# Substitutions in a nanobody directed at ribosomal protein uS5c

The target was small ribosomal subunit protein uS5c from Emiliania huxleyi: MVDRKRNYKDRDNRVEWEERVVSVQRVTKVVKGGKKLSFRAVVVVGDQQGKVGVGVGKASDVSTAVRKGVTDGKKNVITVPLTSSNSIPHKINGRFGAAKLVLRPSAPGCGVIAGGAPRIVLELAGIKNILSKQLGSNSLLNNARATIDGLSNLRTFVA

The starting binder was a 120-residue nanobody (VHH): QVQLVESGGGLVQPGGSLRLSCAASGFTIYGYAMTWVRQAPGKGPEWIAVIIGDVSTPRTDSTKGRFTISRDNAKNTLYLQMTSLKPEDTALYYCAKVRYLDEPDDLDYRGPGTQVTVSS

The predicted pose of the binder on its target:
């Protein structure tokens, strides 16, 4: 009852969040007395109006792991400077660990051209027109974080 | 706009199999929690299973082991493979997008459903 502020406060907020799961991985550890099952969830949250974050949660069940991932993602939100054509203002590279990608603006109607994890991040940020290319690791988490890195380094224009 | 459209229902004999499809348009299903729900006449809704990421969780004991939820992100389509069908499985089956990942009963969008009738 008491720690439900996310549901009731999120509905009263001016921002309506979308939540998507990049991956859920089962993590099993053999301990004295049996097996200990854990899940790790990589989640993206965004308002489709420039705000997006990536979070990670771990718990003994999927629902709890995902909820922790949502909470974590909401703590680490960035604001993307979207263009009037729902793209980004300039080409940027993103990196995290061995993950690397290139993000390029594209014309209205081109769509989001991206692989799995980067696509989720870009879509929840509200980007409708972009070209991306993965250049390094296939790690889903690291590619989601590399996308955040690129987007967070986009220039905010000074007149 | 957002649409979910189910297909693959129909009349089938007990012991038979059906594969239900749910085509999504207006949004991409990849990354969302998706579920199948059934509703028999005069009964409340019954959540069959939910898929989150690559992990499927059965929600109804009577269909566990007989019904399998899956999705094809490239085709933007959710599936329910049904086997060993029984007359008790007769219901309207619909797919839905879960609104919040920790509240799988709070549905964002649902389709109109496809009727499955198992008649002996």
């Amino acid at each position: 009852m008491v720690d439900r502020k996310r549901n009731y406060k999120d509905r009263d907020n001016r921002v309506e969040w979308e939540e998507r799961v990049v991956s859920v991985q089962r993590v099993t550890k053999v301990v004295k007395g049996g097996k200990k099952l854990s899940f790790r969830a990589v989640v993206v949250v965004g308002d489709q109006q420039g705000k997006v974050g990536v979070g990670v949660g771990k718990a003994s069940d999927v629902s709890t792991a995902v909820r922790k991932g949502v909470t974590d993602g909401k703590k680490n939100v960035i604001t993307v400077p979207l263009t009037s054509s729902n793209s980004i203002p300039h080409k940027i590279n993103g990196r995290f660990g061995a993950a690397k990608l290139v993000l390029r603006p594209s014309a209205p109607g081109c769509g989001v051209i991206a692989g799995g994890a980067p696509r989720i991040v870009l879509e929840l940020a509200g980007i409708k027109n972009i070209l991306s290319k993965q250049l390094g690791s296939n790690s889903l988490l690291n590619n989601a974080r590399a996308t955040i890195d690129g987007l967070s380094n986009l220039r905010t224009f000074v007149a | 706009q957002v649409q979910l459209v189910e297909s693959g229902g129909g009349l089938v004999q007990p012991g038979g199999s059906l594969r239900l499809s749910c085509a999504a348009s207006g949004f991409t299903i990849y990354g969302y929690a998706m579920t199948w729900v059934r509703q028999a006449p005069g009964k409340g809704p019954e959540w069959i299973a939910v898929i989150i990421g690559d992990v499927s969780t059965p929600r109804t004991d009577s269909t566990k082991g007989r019904f399998t939820i899956s999705r094809d992100n490239a085709k933007n389509t959710l599936y329910l493979q049904m086997t060993s069908l029984k007359p008790e499985d007769t219901a309207l089956y619909y797919c839905a997008k879960v609104r919040y990942l920790d509240e799988p009963d709070d549905l964002d969008y649902r389709g109109p459903g496809t009727q499955v009738t198992v008649s002996s």

Residues are numbered sequentially along each chain, rather than by an antibody scheme. Nothing was measured at the bench; all structures and binding outcomes were computed.

The site comprised a target strand running from Glu18 to Val24 and a neighboring helix bearing Val62 and Val66. In the starting complex, binder Gly31 in CDR1 formed a backbone-to-backbone hydrogen bond with target Val21, while CDR2 and CDR3 covered valines of both strand and helix. Each step was compared with its parent, the best design up to that point.

## Step 1: Tyr30→Ile

Binder Tyr30, in CDR1, made a backbone hydrogen bond to target Arg20 and lay against target Gly116 and Ile120. Modeling suggested that, upon Tyr30→Ile, the binder lost affinity for the target. The variant could not be placed reliably, and the parent was kept. In this background, the ring may have supplied an anchor that the shorter isoleucine could not.

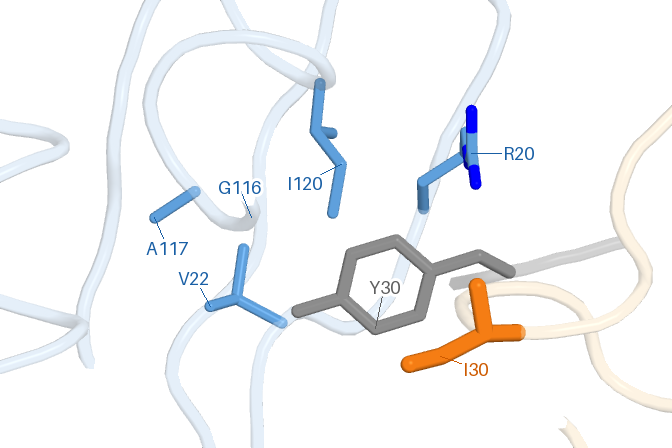
Tyr30→Ile, with the old side chain in gray, the new one in orange, and target Arg20, Val22, Gly116 and Ile120 in blue. Throughout, dashed lines are the polar contacts of just the one model drawn; only those that persist from model to model count as bonds in the text.

## Step 2: Tyr30→Gly and Tyr32→Arg

Both CDR1 tyrosines were replaced: Tyr30, which reached target Gly116 and Ile120, and Tyr32, which rested on target Arg20. Carrying both substitutions, the binder was predicted to attach less firmly, and the pair was discarded. Its orientation was uncertain. Loss of aromatic packing and a new positive charge near target Arg20 were both plausible causes.

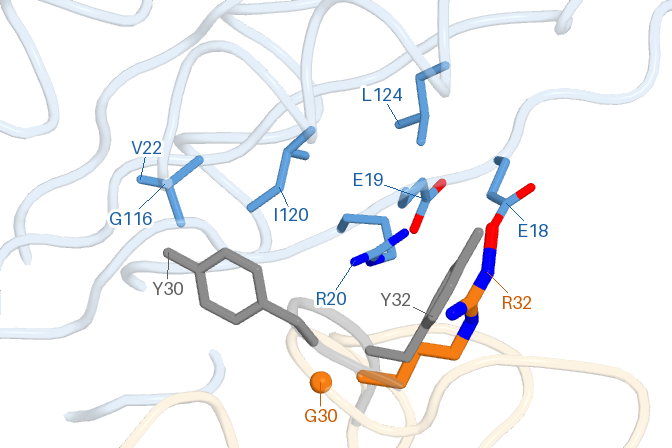
Tyr30→Gly and Tyr32→Arg, shown with target Glu18, Arg20, Gly116 and Ile120.

## Step 3: Thr28→Leu

Binder Thr28, in CDR1, only grazed target Arg20 and Arg119. In the model, Thr28→Leu probably rendered the binder less sticky toward the target, so threonine stayed. No dependable structure emerged to explain this, although leucine would be a poor chemical match for such a charged rim.

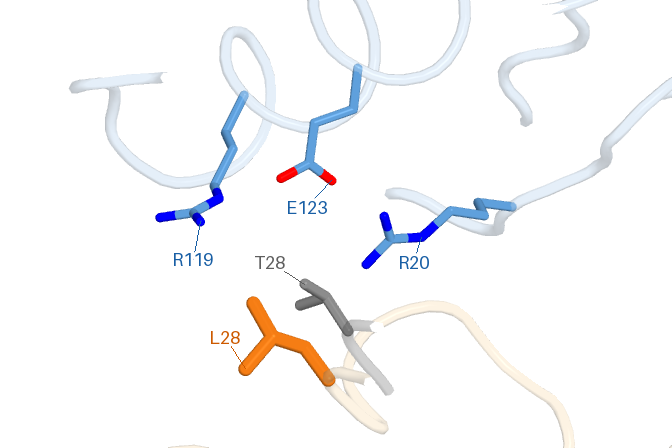
Thr28→Leu, shown with target Arg20, Arg119 and Glu123.

## Step 4: Val55→Trp

Binder Val55, in CDR2, sat against target Val24 and Val62. Modeling suggested that, upon Val55→Trp, the binder roughly retained its affinity. The complex was too uncertain to assign contacts to the indole ring. The extra bulk offered no evident benefit, and valine was kept.

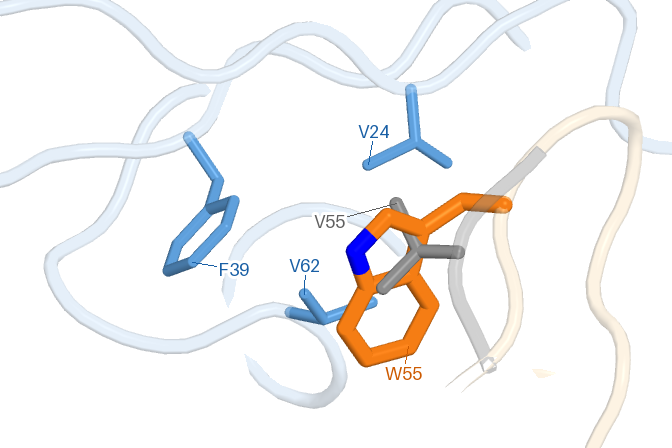
Val55→Trp, shown with target Val24, Phe39 and Val62.

## Step 5: Leu101→Ile and Glu103→Asp

In CDR3, Leu101 made a backbone hydrogen bond to target Glu19 and packed against target Glu19, Val21 and Val66, while Glu103 brushed target Arg6. Carrying both substitutions, the binder was predicted to attach more firmly, and it became the parent.

Ile101 packed only against target Val66, and Asp103 remained marginal to target Arg6. These contacts did not explain the gain, and this step alone could not assign it to either substitution.

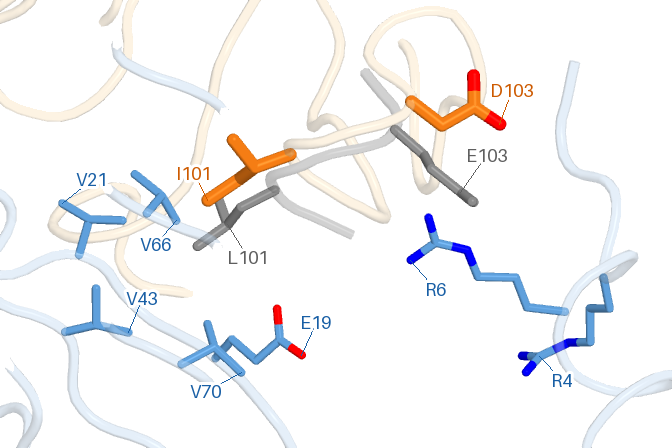
Leu101→Ile and Glu103→Asp, shown with target Arg6, Glu19, Val21, Val43, Val66 and Val70.

## Step 6: Thr57→Ile

Binder Thr57, in CDR2, had no consistent contact with the target. By prediction, Thr57→Ile left the binder about as sticky as before. The isoleucine reached target Val62, but this hydrophobic contact apparently added little in this parent, and it was not carried forward.

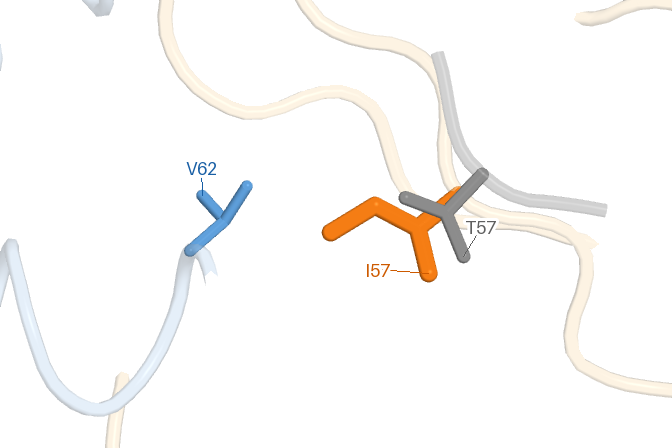
Thr57→Ile, shown with target Val62.

## Step 7: Tyr30→Ile, Gly53→Asp and Asp102→Ser

One residue changed in each CDR. In the parent, Tyr30 hydrogen-bonded to target Arg20 and Val22 and packed against target Val22, Gly116 and Ile120. Gly53 skimmed target Val21 and Val24, and Asp102 formed salt bridges with target Arg6 and Arg67. Modeling suggested that, upon these substitutions, the binder gained a great deal of affinity, and all three were carried forward.

The binder shifted on the site, and Ile30 kept only the backbone hydrogen bond to target Arg20. Asp53 lay against target Ser23 and Val24 and hydrogen-bonded to the latter's backbone. Ser102 bonded to target Glu19 through both backbone and side chain, and touched target Arg67 and Val70. Elsewhere, binder Ile52 reached target Val66, and binder Tyr100 and Ile101 engaged target Glu19, while binder Tyr32 left target Glu18.

Hydrogen bonding at both ends of the strand may have outweighed the lost ring and salt bridges, although the individual contributions were not separated.

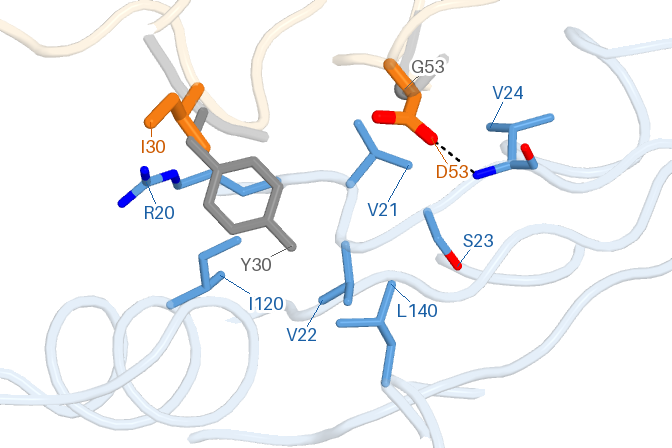
Tyr30→Ile and Gly53→Asp, shown with target Arg20 through Val24 and Ile120.

## Step 8: Asp53→Gly, Ile101→Leu and Ser102→Thr

Binder Asp53 held the backbone of target Val24, and binder Ser102 bonded to target Glu19. By now, binder Ile101 was nestled among target Val21, Val43, Val66 and Val70. Carrying the three substitutions, the binder was expected to attach less firmly, and the parent stood.

Gly53 made no lasting contact, Leu101 missed target Val43, and Thr102 lacked the hydrogen bonds to target Glu19. New salt bridges joined binder Lys97, Arg99 and Asp103 to target Glu18, Glu16 and Lys5, respectively, but apparently did not compensate for the weaker hold on the strand.

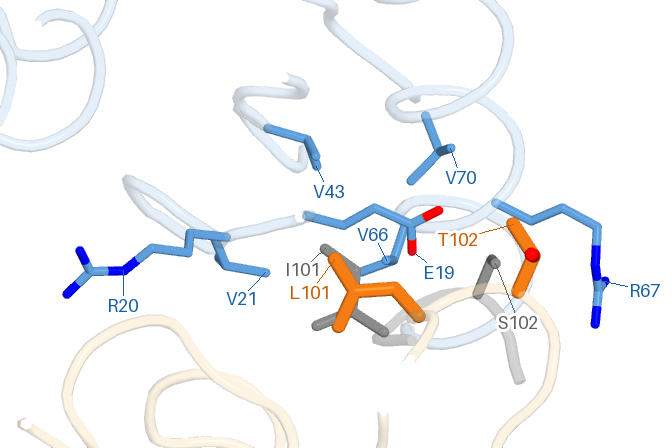
Ile101→Leu and Ser102→Thr, shown with target Glu19, Val21, Val43, Val66, Arg67 and Val70.

## Step 9: Thr28→Ser

Binder Thr28 still made only glancing contact with target Arg20. In the model, Thr28→Ser rendered the binder neither appreciably more nor less sticky, and it was not adopted. Serine was equally peripheral, suggesting that the threonine methyl group mattered little. Changes elsewhere included a salt bridge from binder Asp106 to target Arg6 and a like-charge approach of binder Asp105 to target Asp3.

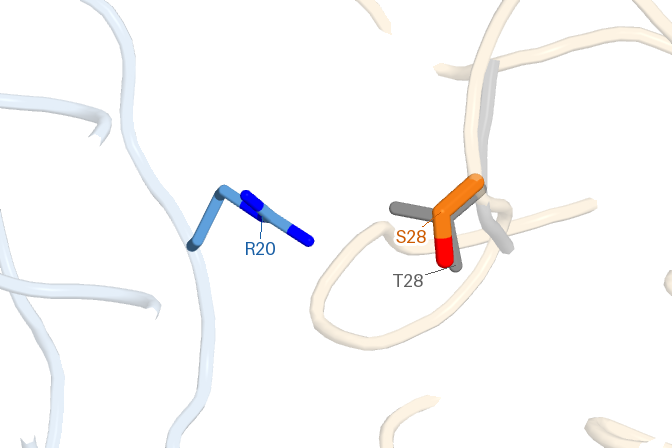
Thr28→Ser, shown with target Arg20.

## Step 10: Val98→Gly

Binder Val98, near the start of CDR3, made no stable contact with the target. Modeling suggested that, upon Val98→Gly, the binder gained affinity by a large margin, and this variant became the parent. Glycine made no stable contact either, so direct interactions did not explain the result. Removing a branched side chain may have let CDR3 adopt its bound shape with less strain.

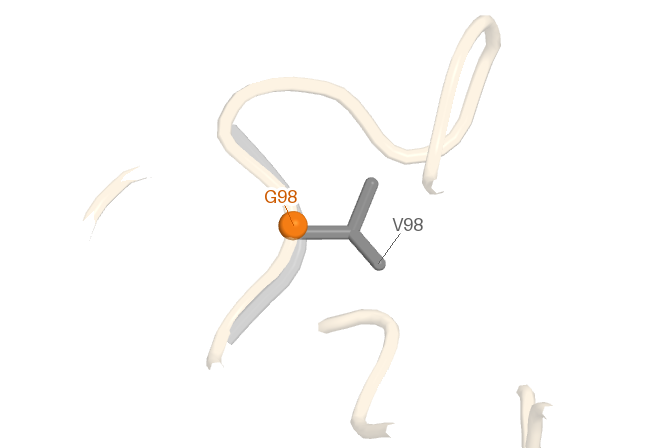
Val98→Gly, with no target residue near enough to be drawn.

## Step 11: Tyr32→Gln, Tyr100→Asn and Ile101→Glu

Binder Tyr32 hydrogen-bonded to target Glu18 and rested on target Arg20. In CDR3, Tyr100 lay against target Glu19, and Ile101 occupied the target's valine cluster. Carrying these three substitutions, the binder was predicted to attach far less firmly, and they were discarded. No trustworthy binding geometry was found. Burying a carboxylate among valines would be costly, but losing either aromatic ring could also have contributed.

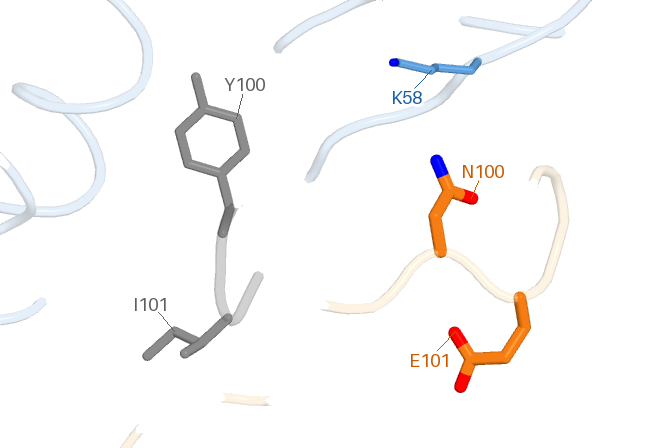
Tyr100→Asn and Ile101→Glu, shown with target Lys58 and with the parent superimposed on the variant's pose.

## Step 12: Tyr100→His

Binder Tyr100, which packed against target Glu19, was here changed alone. By prediction, Tyr100→His left the binder about equally sticky, and tyrosine was kept. Histidine preserved the packing and added a hydrogen bond to target Glu19, while binder Tyr32 lost its bond to target Glu18. The two changes may have offset each other.

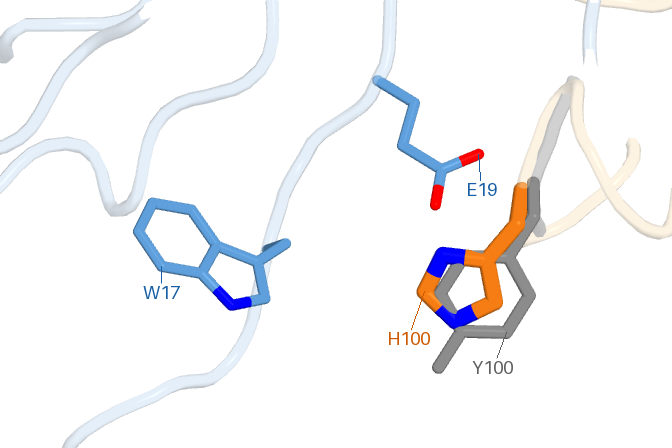
Tyr100→His, shown with target Trp17 and Glu19.

## Step 13: Asp53→Gly and Ile101→Leu

Two binder residues reverted to their starting identities: Asp53, which engaged target Ser23 and Val24, and Ile101, which filled the valine cluster. Modeling suggested that the binder thereby lost much of its affinity, and the parent was retained.

Gly53 lacked the hydrogen bond to target Val24, and Leu101 missed target Val43 and Val70. Although some contacts formed elsewhere, hydrogen bonds from binder Ile30, Tyr32 and Ser102 to target Arg20, Glu18 and Glu19, respectively, also disappeared. The pair seemed to loosen the fit along the whole strand.

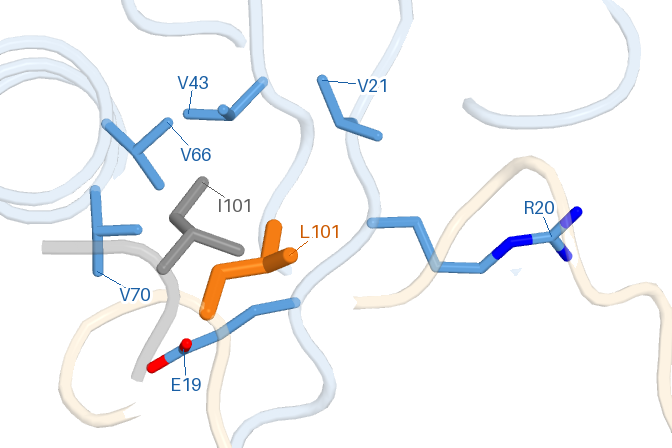
Ile101→Leu, shown with target Glu19, Val21, Val43, Val66 and Val70.

## Step 14: Ile30→Glu, Gly31→Phe and Tyr100→Lys

The backbones of binder Ile30 and Gly31 bonded to target Arg20 and Val21, respectively, and binder Tyr100 rested on target Glu19. Carrying the three substitutions, the binder was expected to attach far less firmly, and none was kept.

The binder moved, and both backbone bonds were lost. Glu30 scarcely reached target Val21, Phe31 lay on target Arg20, and Lys100 stayed against target Glu19. Binder Tyr32 and Ile52 also lost contacts with the strand. A bulky residue at binder position 31 may have obstructed backbone pairing, although that substitution was not tested alone.

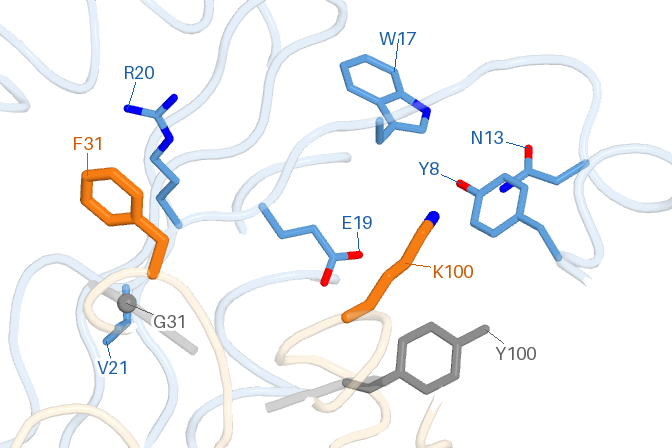
Gly31→Phe and Tyr100→Lys, shown with target Trp17, Glu19, Arg20 and Val21.

## Step 15: Ile101→Leu

Binder Ile101 contacted target Glu19 and Arg20 as well as target Val21, Val43, Val66 and Val70. In the model, Ile101→Leu alone rendered the binder less sticky, so isoleucine stayed.

Leucine kept the backbone bond to target Glu19 but missed target Val70, and binder Ser102 drew away from target Arg67. Because the two side chains are isomers, shape was the likely cause. The loss was smaller than in step 13, which had the same parent, implying that binder Asp53 also contributed.

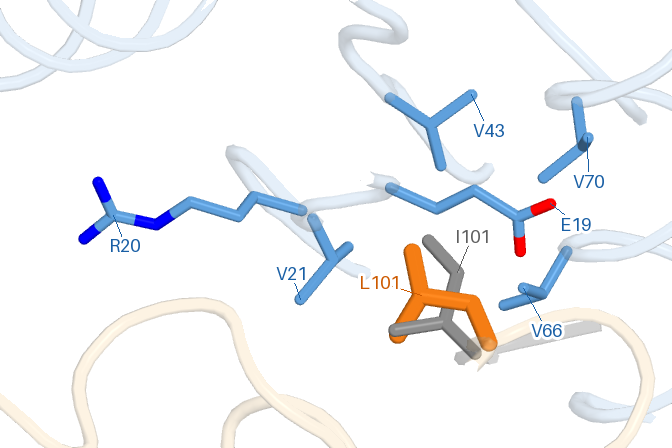
Ile101→Leu, shown with target Glu19, Arg20, Val21, Val43, Val66 and Val70.

## Step 16: Ile52→Met

Binder Ile52, in CDR2, lay against target Val21 and Val66. Modeling suggested that, upon Ile52→Met, the binder retained about the same affinity, and the parent stood. Methionine touched the same valines, while binder Val55 exchanged target Val62 for target Arg26. This position appeared to accept either hydrophobic shape.

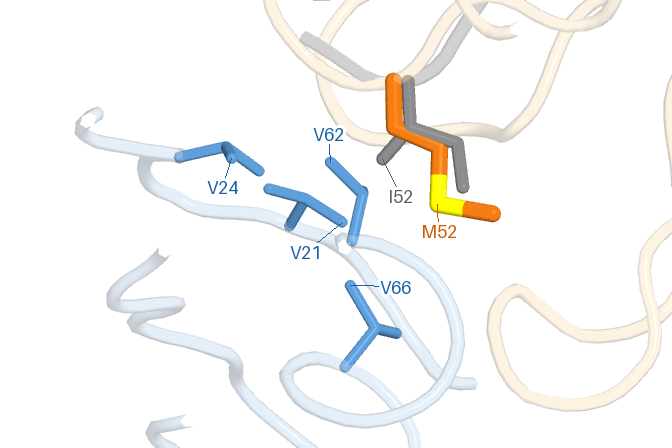
Ile52→Met, shown with target Val21, Val24, Val62 and Val66.

## Step 17: Ile30→Gln

Binder Ile30 engaged the target through a backbone hydrogen bond to target Arg20. Carrying Ile30→Gln, the binder was predicted to attach less firmly, and isoleucine was kept. The bond survived, and the only contact lost was between binder Ser102 and target Val70. Local contacts thus gave no explanation, although a hydrophobic side chain may have helped to shape CDR1.

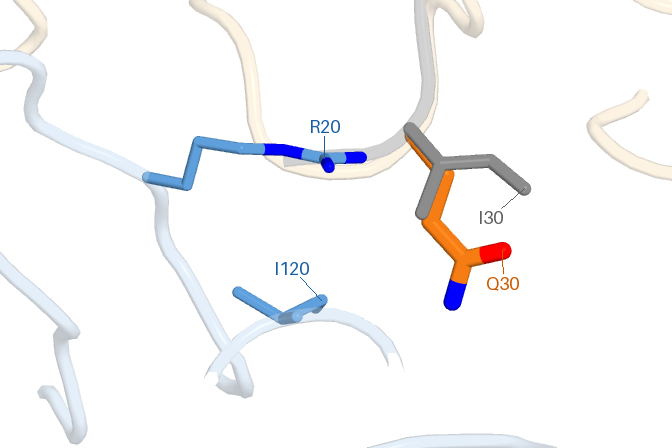
Ile30→Gln, shown with target Arg20 and Ile120.

## Step 18: Thr57→Ile

Binder Thr57 still had no consistent partner on the target. In the model, Thr57→Ile rendered this parent stickier, and it was carried forward. Isoleucine packed against target Val62, extending the hydrophobic surface of CDR2. The same contact had brought no clear benefit in step 6, so its value probably depended on the intervening substitutions and the shift in pose.

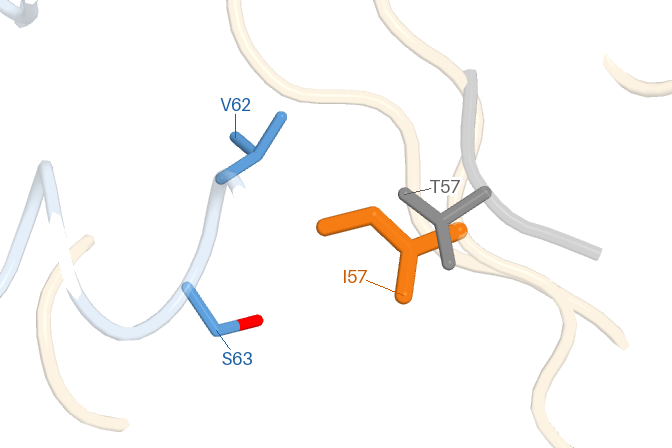
Thr57→Ile, shown with target Val62 and Ser63.

## The resulting design

The best design overall was the product of step 18: QVQLVESGGGLVQPGGSLRLSCAASGFTIIGYAMTWVRQAPGKGPEWIAVIIDDVSIPRTDSTKGRFTISRDNAKNTLYLQMTSLKPEDTALYYCAKGRYISDPDDLDYRGPGTQVTVSS

It carried Tyr30→Ile, Gly53→Asp, Thr57→Ile, Val98→Gly, Leu101→Ile, Asp102→Ser and Glu103→Asp. It was predicted to bind far better than the starting nanobody, and its interface was modeled with confidence.

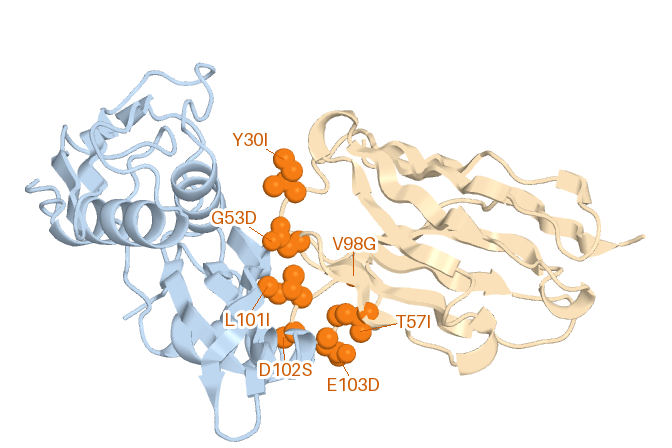
The whole complex, with the target in pale blue, the binder in pale orange, and side chains that differ from the start as orange spheres.

## What this target wants from a binder

The predictions favored a binder that hydrogen-bonded along the target strand from Glu18 to Val24. On the binder, this involved the backbones of residues 30, 31, 101 and 102, together with the side chains of Tyr32, Asp53 and Ser102. Variants with additional peripheral salt bridges fared no better.

They also favored aliphatic side chains over the target's valines. Binder position 101 preferred isoleucine even to leucine for covering target Val21, Val43, Val66 and Val70. In CDR2, position 52 accepted isoleucine or methionine, while Val55 and Ile57 covered target Val62. Glycine was strongly favored at binder position 98 despite making no steady contact, and position 100 accepted tyrosine or histidine.

The predictions disfavored glutamine at binder position 30 and probably leucine at 28. They also disfavored combinations that placed a charge at 101, added bulk at 31, or removed Tyr32 or Asp53. Preferences depended on context: isoleucine at binder positions 30 and 57 brought no predicted benefit when first tried, yet both belonged to the best design.